Q: The target is the DUF7793 domain-containing protein from Sorangium cellulosum: MENSTAVTFSSGRVWLDDANGIVRVEFAPGTHQTLDVAREVIAGINSVIGGLRRPVLVDLTHVKVIERDARSFYGSPEATASWPAVAMLADSPLSTTIANIWLAVFSAIHGKRAKPYKIFSDEAAAVEWLKGFRS

The starting antibody Fv, with each chain numbered sequentially: VH: EVQLLESGGGLVQPGGSLRLSCAASGLTIDSFAMTWVRQAPGKGLEWVSGIILEEDITYYADSVKGRFTISRDNSKNTLYLQMNSLRAEDTAVYYCAKNEKDSLYLKYWGQGTLVTVSS VL: DIQMTQSPSSLSASVGDRVTITCRSSQGINKYLAWYQQKPEKAPQSLIYAASNLQSGVPSRFSGSGSGTDFTLTISNLQPEDFATYYCQQYFQLPITFGGGTKVEIK

This is the structural model for those sequences.
Amino acid sequence: MENSTAVTFSSGRVWLDDANGIVRVEFAPGTHQTLDVAREVIAGINSVIGGLRRPVLVDLTHVKVIERDARSFYGSPEATASWPAVAMLADSPLSTTIANIWLAVFSAIHGKRAKPYKIFSDEAAAVEWLKGFRS
Amino acid sequence: EVQLLESGGGLVQPGGSLRLSCAASGLTIDSFAMTWVRQAPGKGLEWVSGIILEEDITYYADSVKGRFTISRDNSKNTLYLQMNSLRAEDTAVYYCAKNEKDSLYLKYWGQGTLVTVSS
Amino acid sequence: DIQMTQSPSSLSASVGDRVTITCRSSQGINKYLAWYQQKPEKAPQSLIYAASNLQSGVPSRFSGSGSGTDFTLTISNLQPEDFATYYCQQYFQLPITFGGGTKVEIK
Repeated sequence: MENSTAVTFSSGRVWLDDANGIVRVEFAPGTHQTLDVAREVIAGINSVIGGLRRPVLVDLTHVKVIERDARSFYGSPEATASWPAVAMLADSPLSTTIANIWLAVFSAIHGKRAKPYKIFSDEAAAVEWLKGFRS
Repeated sequence: EVQLLESGGGLVQPGGSLRLSCAASGLTIDSFAMTWVRQAPGKGLEWVSGIILEEDITYYADSVKGRFTISRDNSKNTLYLQMNSLRAEDTAVYYCAKNEKDSLYLKYWGQGTLVTVSS
Repeated sequence: DIQMTQSPSSLSASVGDRVTITCRSSQGINKYLAWYQQKPEKAPQSLIYAASNLQSGVPSRFSGSGSGTDFTLTISNLQPEDFATYYCQQYFQLPITFGGGTKVEIK
């Protein structure tokens, strides 16, 4: 899918995938997720959604490390208020463990039924699942 | 050699409380995850609770949420499960288990401690 | 939560037989499936991780296969010490979940 608008930050980018009606987030290979990076990701999502709630696909396959304060920030009400669902792509033991840590954080904070979060190793399956949450 | 040893089980009346301990040796409980799994008599394995050790993030099965609290004491290398408002259906052997780094399968298991909830 | 359906729930076999136990997940879990062996009155022990990798010390007559949603545990040349209950467990997405177990009885 071609994207026409993207917000680029130091460690990756965020864009609206118009064809699928979802927001996509990706990171540069070997990215260390700091609190500053996490804030840039959330600001990027808010920038591209234009006030609409849209499902988000986060590609974790290139992330190497997530710092503790970044993990806490992603689970905060401020960080998660805008999105109806999140799919996380993970394809290795490391990225799968990272995704499950985020899932545990979200479940502890939000009472998990309020916002669907799910882990996928297959991008096409993730996109199809997210289509069910488009506004 | 890695060993996990549960203790604190026993007989308790409905509505009562118990605290289970899981003492670890041969490894430190300072990273990744630890888990409590239970097995009712004659039944299969049921996940109960887990903790992400570095972040102190806890999570629970719906059947125990609000009644059980998982915690740890790194200075004693020990995991705990505080069980309150116990019910007959909580009767089980309780195992603690630990994953290997970078994986969530349960490589190390304790031998279990029996909790019986009965009038 | 990811549901794990294990079959059969029990089986009887003779020493020397080849037995196969299956495990199906309610959604794709890649290779993130473990098998455990539990003997009567004992704690479970890790047998296989990542669908097919034997734990250290596990006899080569045990093997695992599968990916996605369908997995098998095979015991070739069944021995008296293999009388046990076997559980599969997914560890792709929290919470971890177990199959219902398969009790293997020696005829």

A: All structures here are modeled, so every effect on binding is a prediction rather than a measurement.

Q: What does light L94→Q do?

A: The predicted effect is strongly negative. In CDR-L3, L94 rests against target N100 and hydrogen-bonds to it through the backbone. With glutamine, the antibody has no reliable placement, so the leucine's nonpolar packing may help seat the loop.

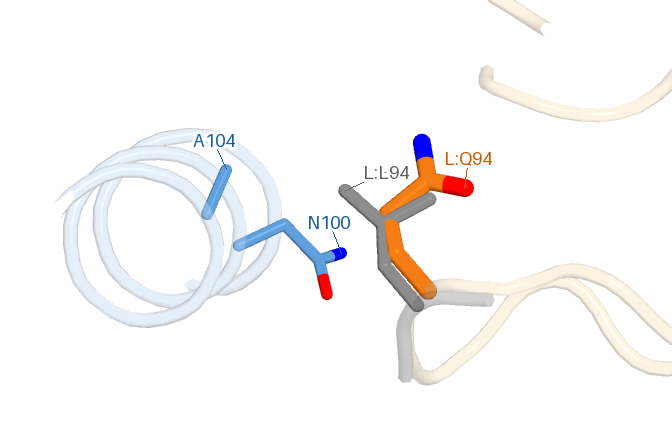
Light L94→Q beside target N100 and A104, with the old side chain gray, the new one orange and the target blue. Only one of the repeated predictions is pictured each time, with dashes for its possible hydrogen bonds; the text follows the consensus of the predictions, so the two can differ.

Q: How about heavy F32→L, I52→V and I57→V together?

A: The ranking hardly moves. In CDR-H1, F32 lies against target T97, which leucine only grazes. In CDR-H2, the valines keep the isoleucines' contacts with target I101, A104 and V105, and V57 adds A108. Heavy D102 also gains a backbone hydrogen bond to target T97. Losses and gains may cancel, and the parent stays.

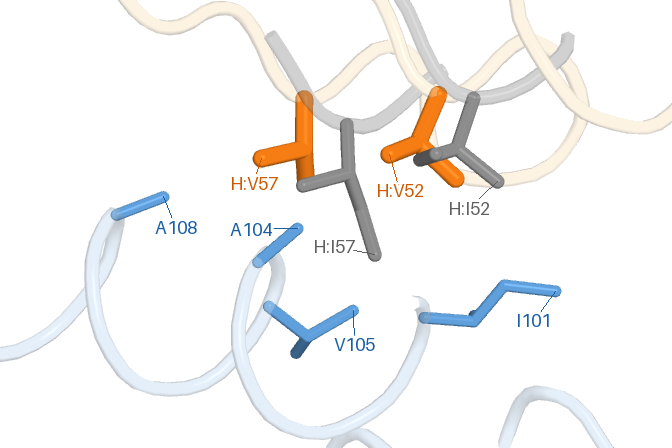
Heavy I57→V and I52→V with target I101, A104, V105 and A108.

Q: And light F92→W?

A: The predicted effect is neutral. Tryptophan keeps this CDR-L3 phenylalanine's contacts with target T96, I119, F120 and S121, and its backbone hydrogen bond to N100. It also reaches target A90 and hydrogen-bonds to the I119 backbone. Either ring seems to suffice, and F92 stays.

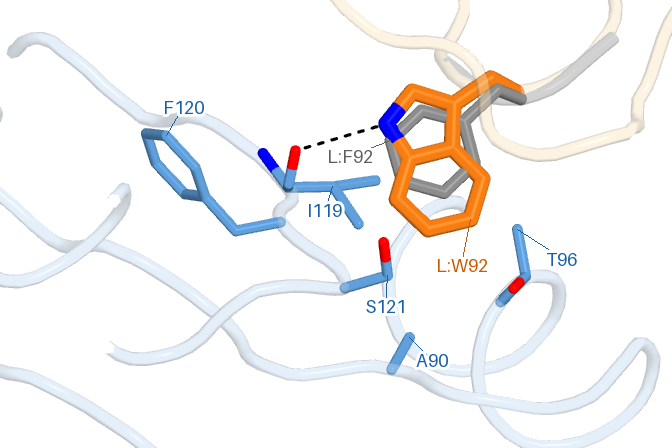
Light F92→W among target A90, T96, I119, F120 and S121.

Q: What happens with heavy I57→H?

A: This candidate ranks far worse. Isoleucine covers target A104 and V105, while histidine leaves the model without a dependable pose. A polar ring probably suits this small hydrophobic patch poorly.

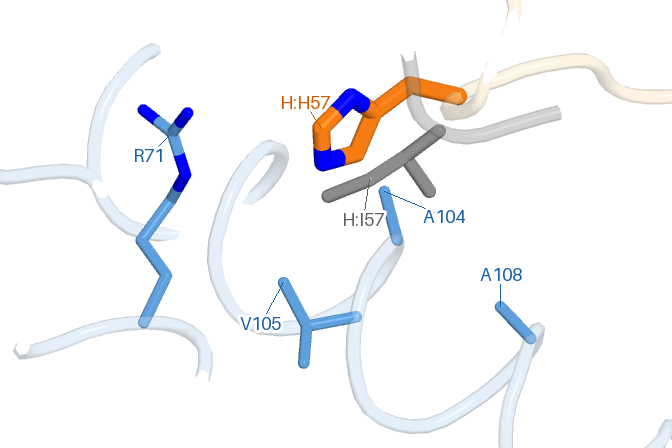
Heavy I57→H near target R71, A104, V105 and A108.

Q: What about heavy L53→N?

A: It ranks far better and becomes the parent. L53, in CDR-H2, has no lasting target contact, and asparagine only brushes target R71 and I101. Its neighbors shift, though: heavy I57 trades target A104 for R71, heavy Y59 takes up A104, and heavy E55 stops packing against R71 while keeping their salt bridge. The benefit may therefore come from how the loop settles.

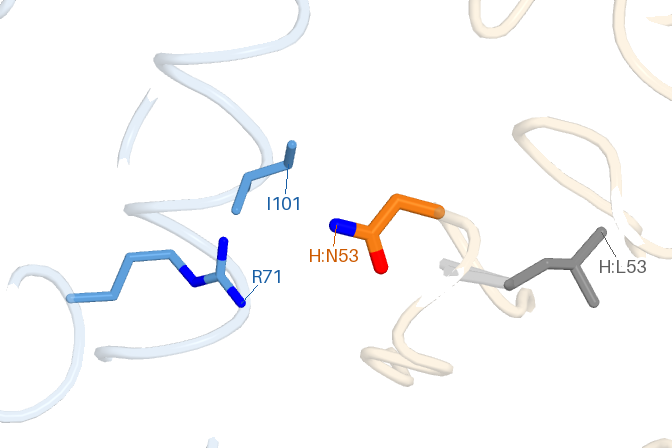
Heavy L53→N near target R71 and I101, with the old binder overlaid on the new pose.

Q: How does light Q27→E fare?

A: The predicted effect is positive, and the mutation carries forward. Glutamine in CDR-L1 merely skims target K118 and I119. Glutamate, similar in size but negatively charged, forms a salt bridge with K118, which plausibly explains the gain.

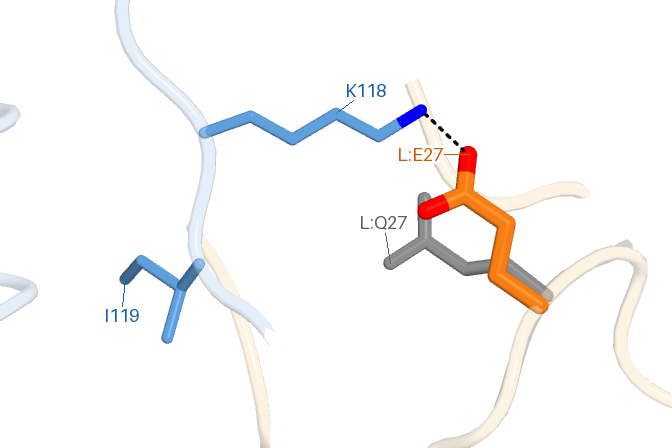
Light Q27→E beside target K118 and I119.

Q: What of heavy E55→D and S103→E with light N30→S?

A: Together they rank far worse, so none is kept. D55 preserves the salt bridges to target R68 and R71 and adds packing on R68. In CDR-H3, E103 settles against target P93, where serine only skirted T97. In CDR-L1, N30 faintly touches target D91 and S121, and serine keeps just the latter. These small changes do not explain so large a drop.

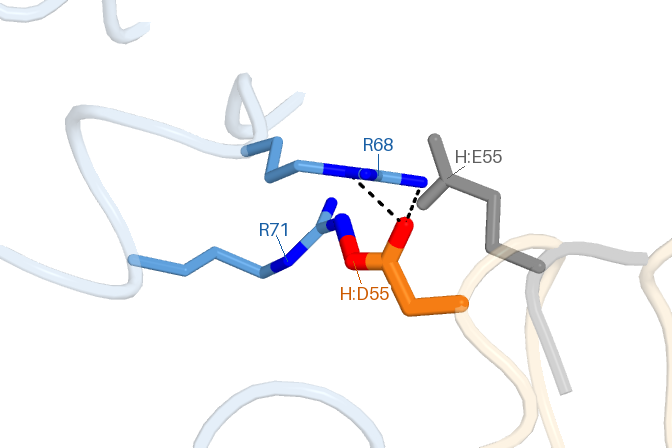
Heavy E55→D with target R68 and R71.

Q: And heavy E55→D and S103→E with light Y32→F?

A: This combination ranks better, and all three enter the parent. D55 again pairs with both target arginines, and E103 meets target P93. Light Y32, in CDR-L1, lies on target S92 and P93, and phenylalanine extends that contact to D91 and T96. Dropping the hydroxyl may let the ring sit closer, although no candidate tests this mutation alone.

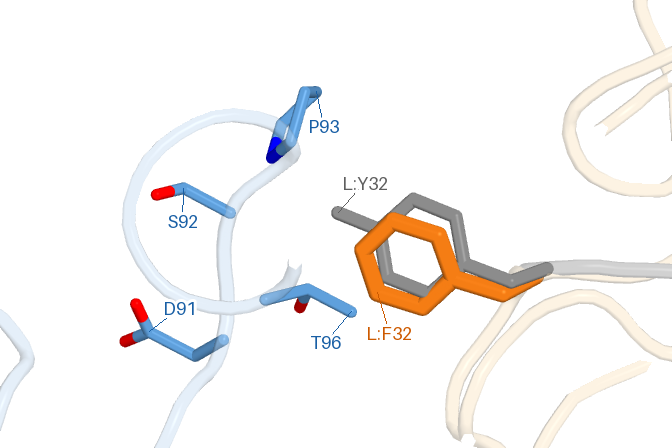
Light Y32→F against target D91, S92, P93 and T96.

Q: What does light F92→Q do?

A: Its predicted effect is strongly negative. The backbone hydrogen bond to target N100 survives, but the packing on T96, I119, F120 and S121 disappears. Light F32 also loses target D91, while heavy D102 picks up target L94. Since tryptophan is tolerated, this site appears to need a broad aromatic surface.

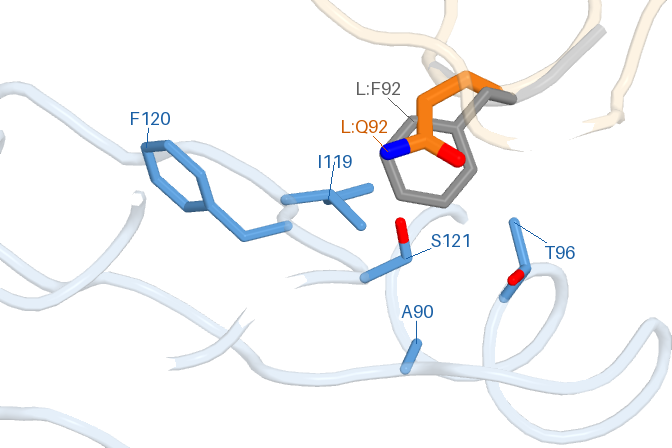
Light F92→Q among target A90, T96, I119, F120 and S121.

Q: How about light F32→L?

A: Leucine ranks worse. It holds target P93 and T96 but gives up D91 and S92, and heavy Y59 slips off target A104. A flat ring probably spans this stretch more fully than a branched chain.

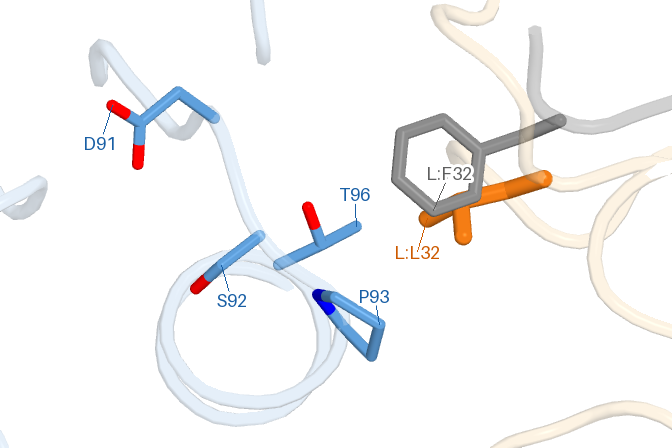
Light F32→L with target D91, S92, P93 and T96.

Q: And light L94→T?

A: The effect is predicted to be negative. Threonine keeps the backbone hydrogen bond to target N100 and adds another hydrogen bond to it, but loses leucine's packing. Along with the glutamine result, this suggests that nonpolar contact matters more here than an extra polar bond.

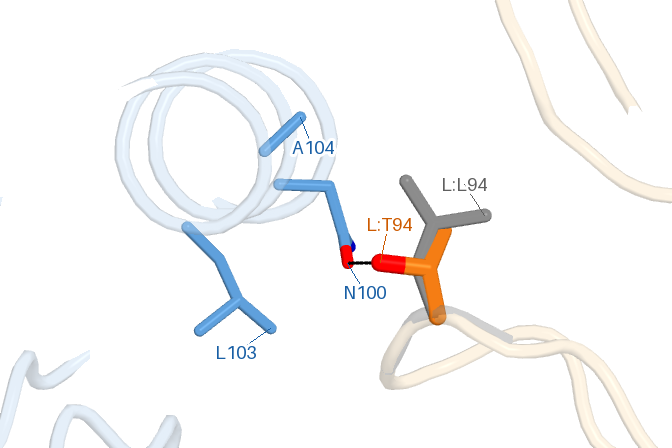
Light L94→T near target N100, L103 and A104.

Q: What happens with light N30→K?

A: The candidate ranks far worse. Lysine keeps asparagine's contact with target S121 and adds a hydrogen bond to the D91 backbone, while light F32 loses its hold on D91. The long, charged chain may disturb the neighboring ring, though the contacts hardly account for the size of the loss.

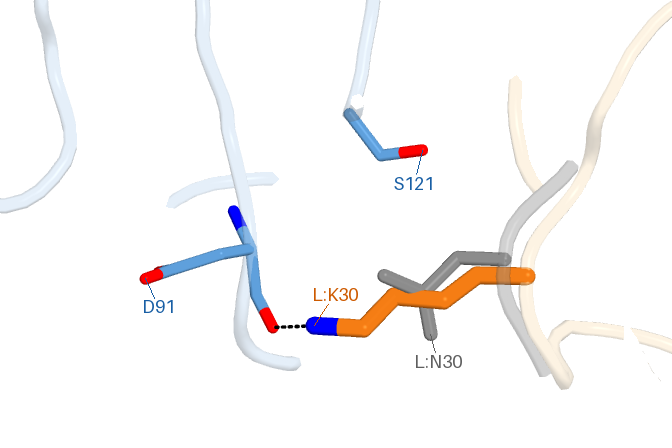
Light N30→K beside target D91 and S121.

Q: What about heavy I57→Q with light E27→W and Y91→W?

A: The predicted effect is sharply negative, and no trustworthy pose emerges. In the parent, I57 lies against target R71 and V105, E27 pairs with target K118, and Y91 in CDR-L3 grazes target T96. Lost hydrophobic contact, lost charge or added bulk could each be responsible.

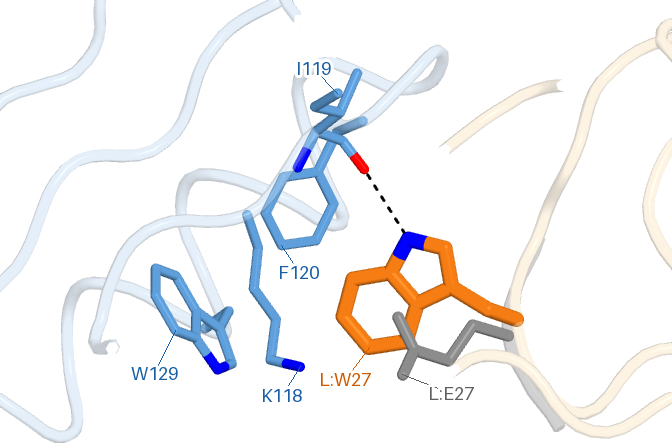
Light E27→W near target K118, I119, F120 and W129.

Q: And heavy A33→G with light E27→Q and N30→S?

A: This ranks level with the parent, which stays. Heavy position 33, in CDR-H1, makes no consistent contact either way. Q27 replaces the salt bridge with hydrogen bonds to target K118 and the I119 backbone, S30 loosens its contact with target S121, and heavy D102 gains target P93 and L94. The salt bridge thus seems replaceable in this setting, and light N30→S is not always costly.

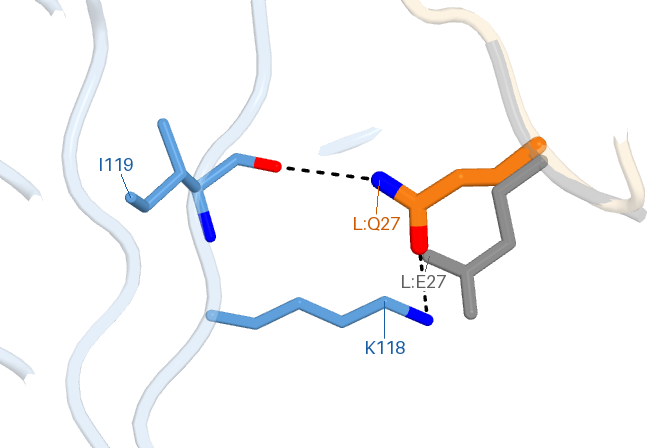
Light E27→Q beside target K118 and I119.

Q: Which design ranks best overall?

A: The one carrying heavy L53→N, E55→D and S103→E with light Q27→E and Y32→F. It ranks far better than the start and has a confidently predicted interface.

Its sequence is: VH: EVQLLESGGGLVQPGGSLRLSCAASGLTIDSFAMTWVRQAPGKGLEWVSGIINEDDITYYADSVKGRFTISRDNSKNTLYLQMNSLRAEDTAVYYCAKNEKDELYLKYWGQGTLVTVSS VL: DIQMTQSPSSLSASVGDRVTITCRSSEGINKFLAWYQQKPEKAPQSLIYAASNLQSGVPSRFSGSGSGTDFTLTISNLQPEDFATYYCQQYFQLPITFGGGTKVEIK

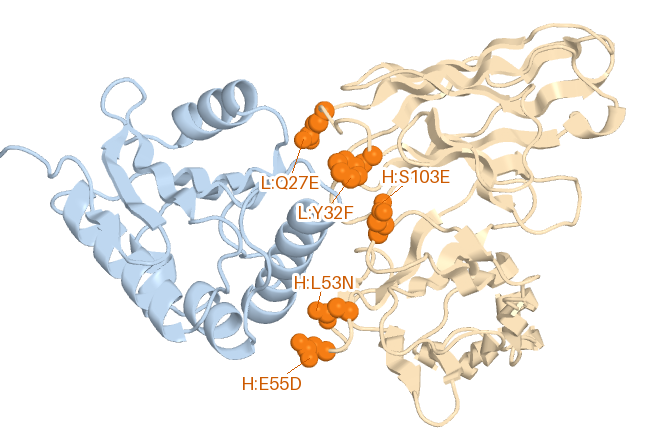
The final complex, with the target pale blue, the binder pale orange and the side chains that differ from the start as orange spheres.

Q: What does this target want from a binder?

A: The predictions favor aromatic rings at light 92, against target T96 and I119 through S121, and at light 32, over target D91 through P93. They favor leucine at light 94 against target N100, and branched hydrophobic side chains at heavy 52 and 57 against target I101 and V105.

Around that core, they favor an acid at heavy 55 facing target R68 and R71, glutamate at light 27 facing target K118, and asparagine over leucine at heavy 53. They argue against polar replacements at light 92, light 94 or heavy 57, leucine at light 32 and lysine at light 30. An added hydrogen bond does not appear to make up for lost packing on this surface.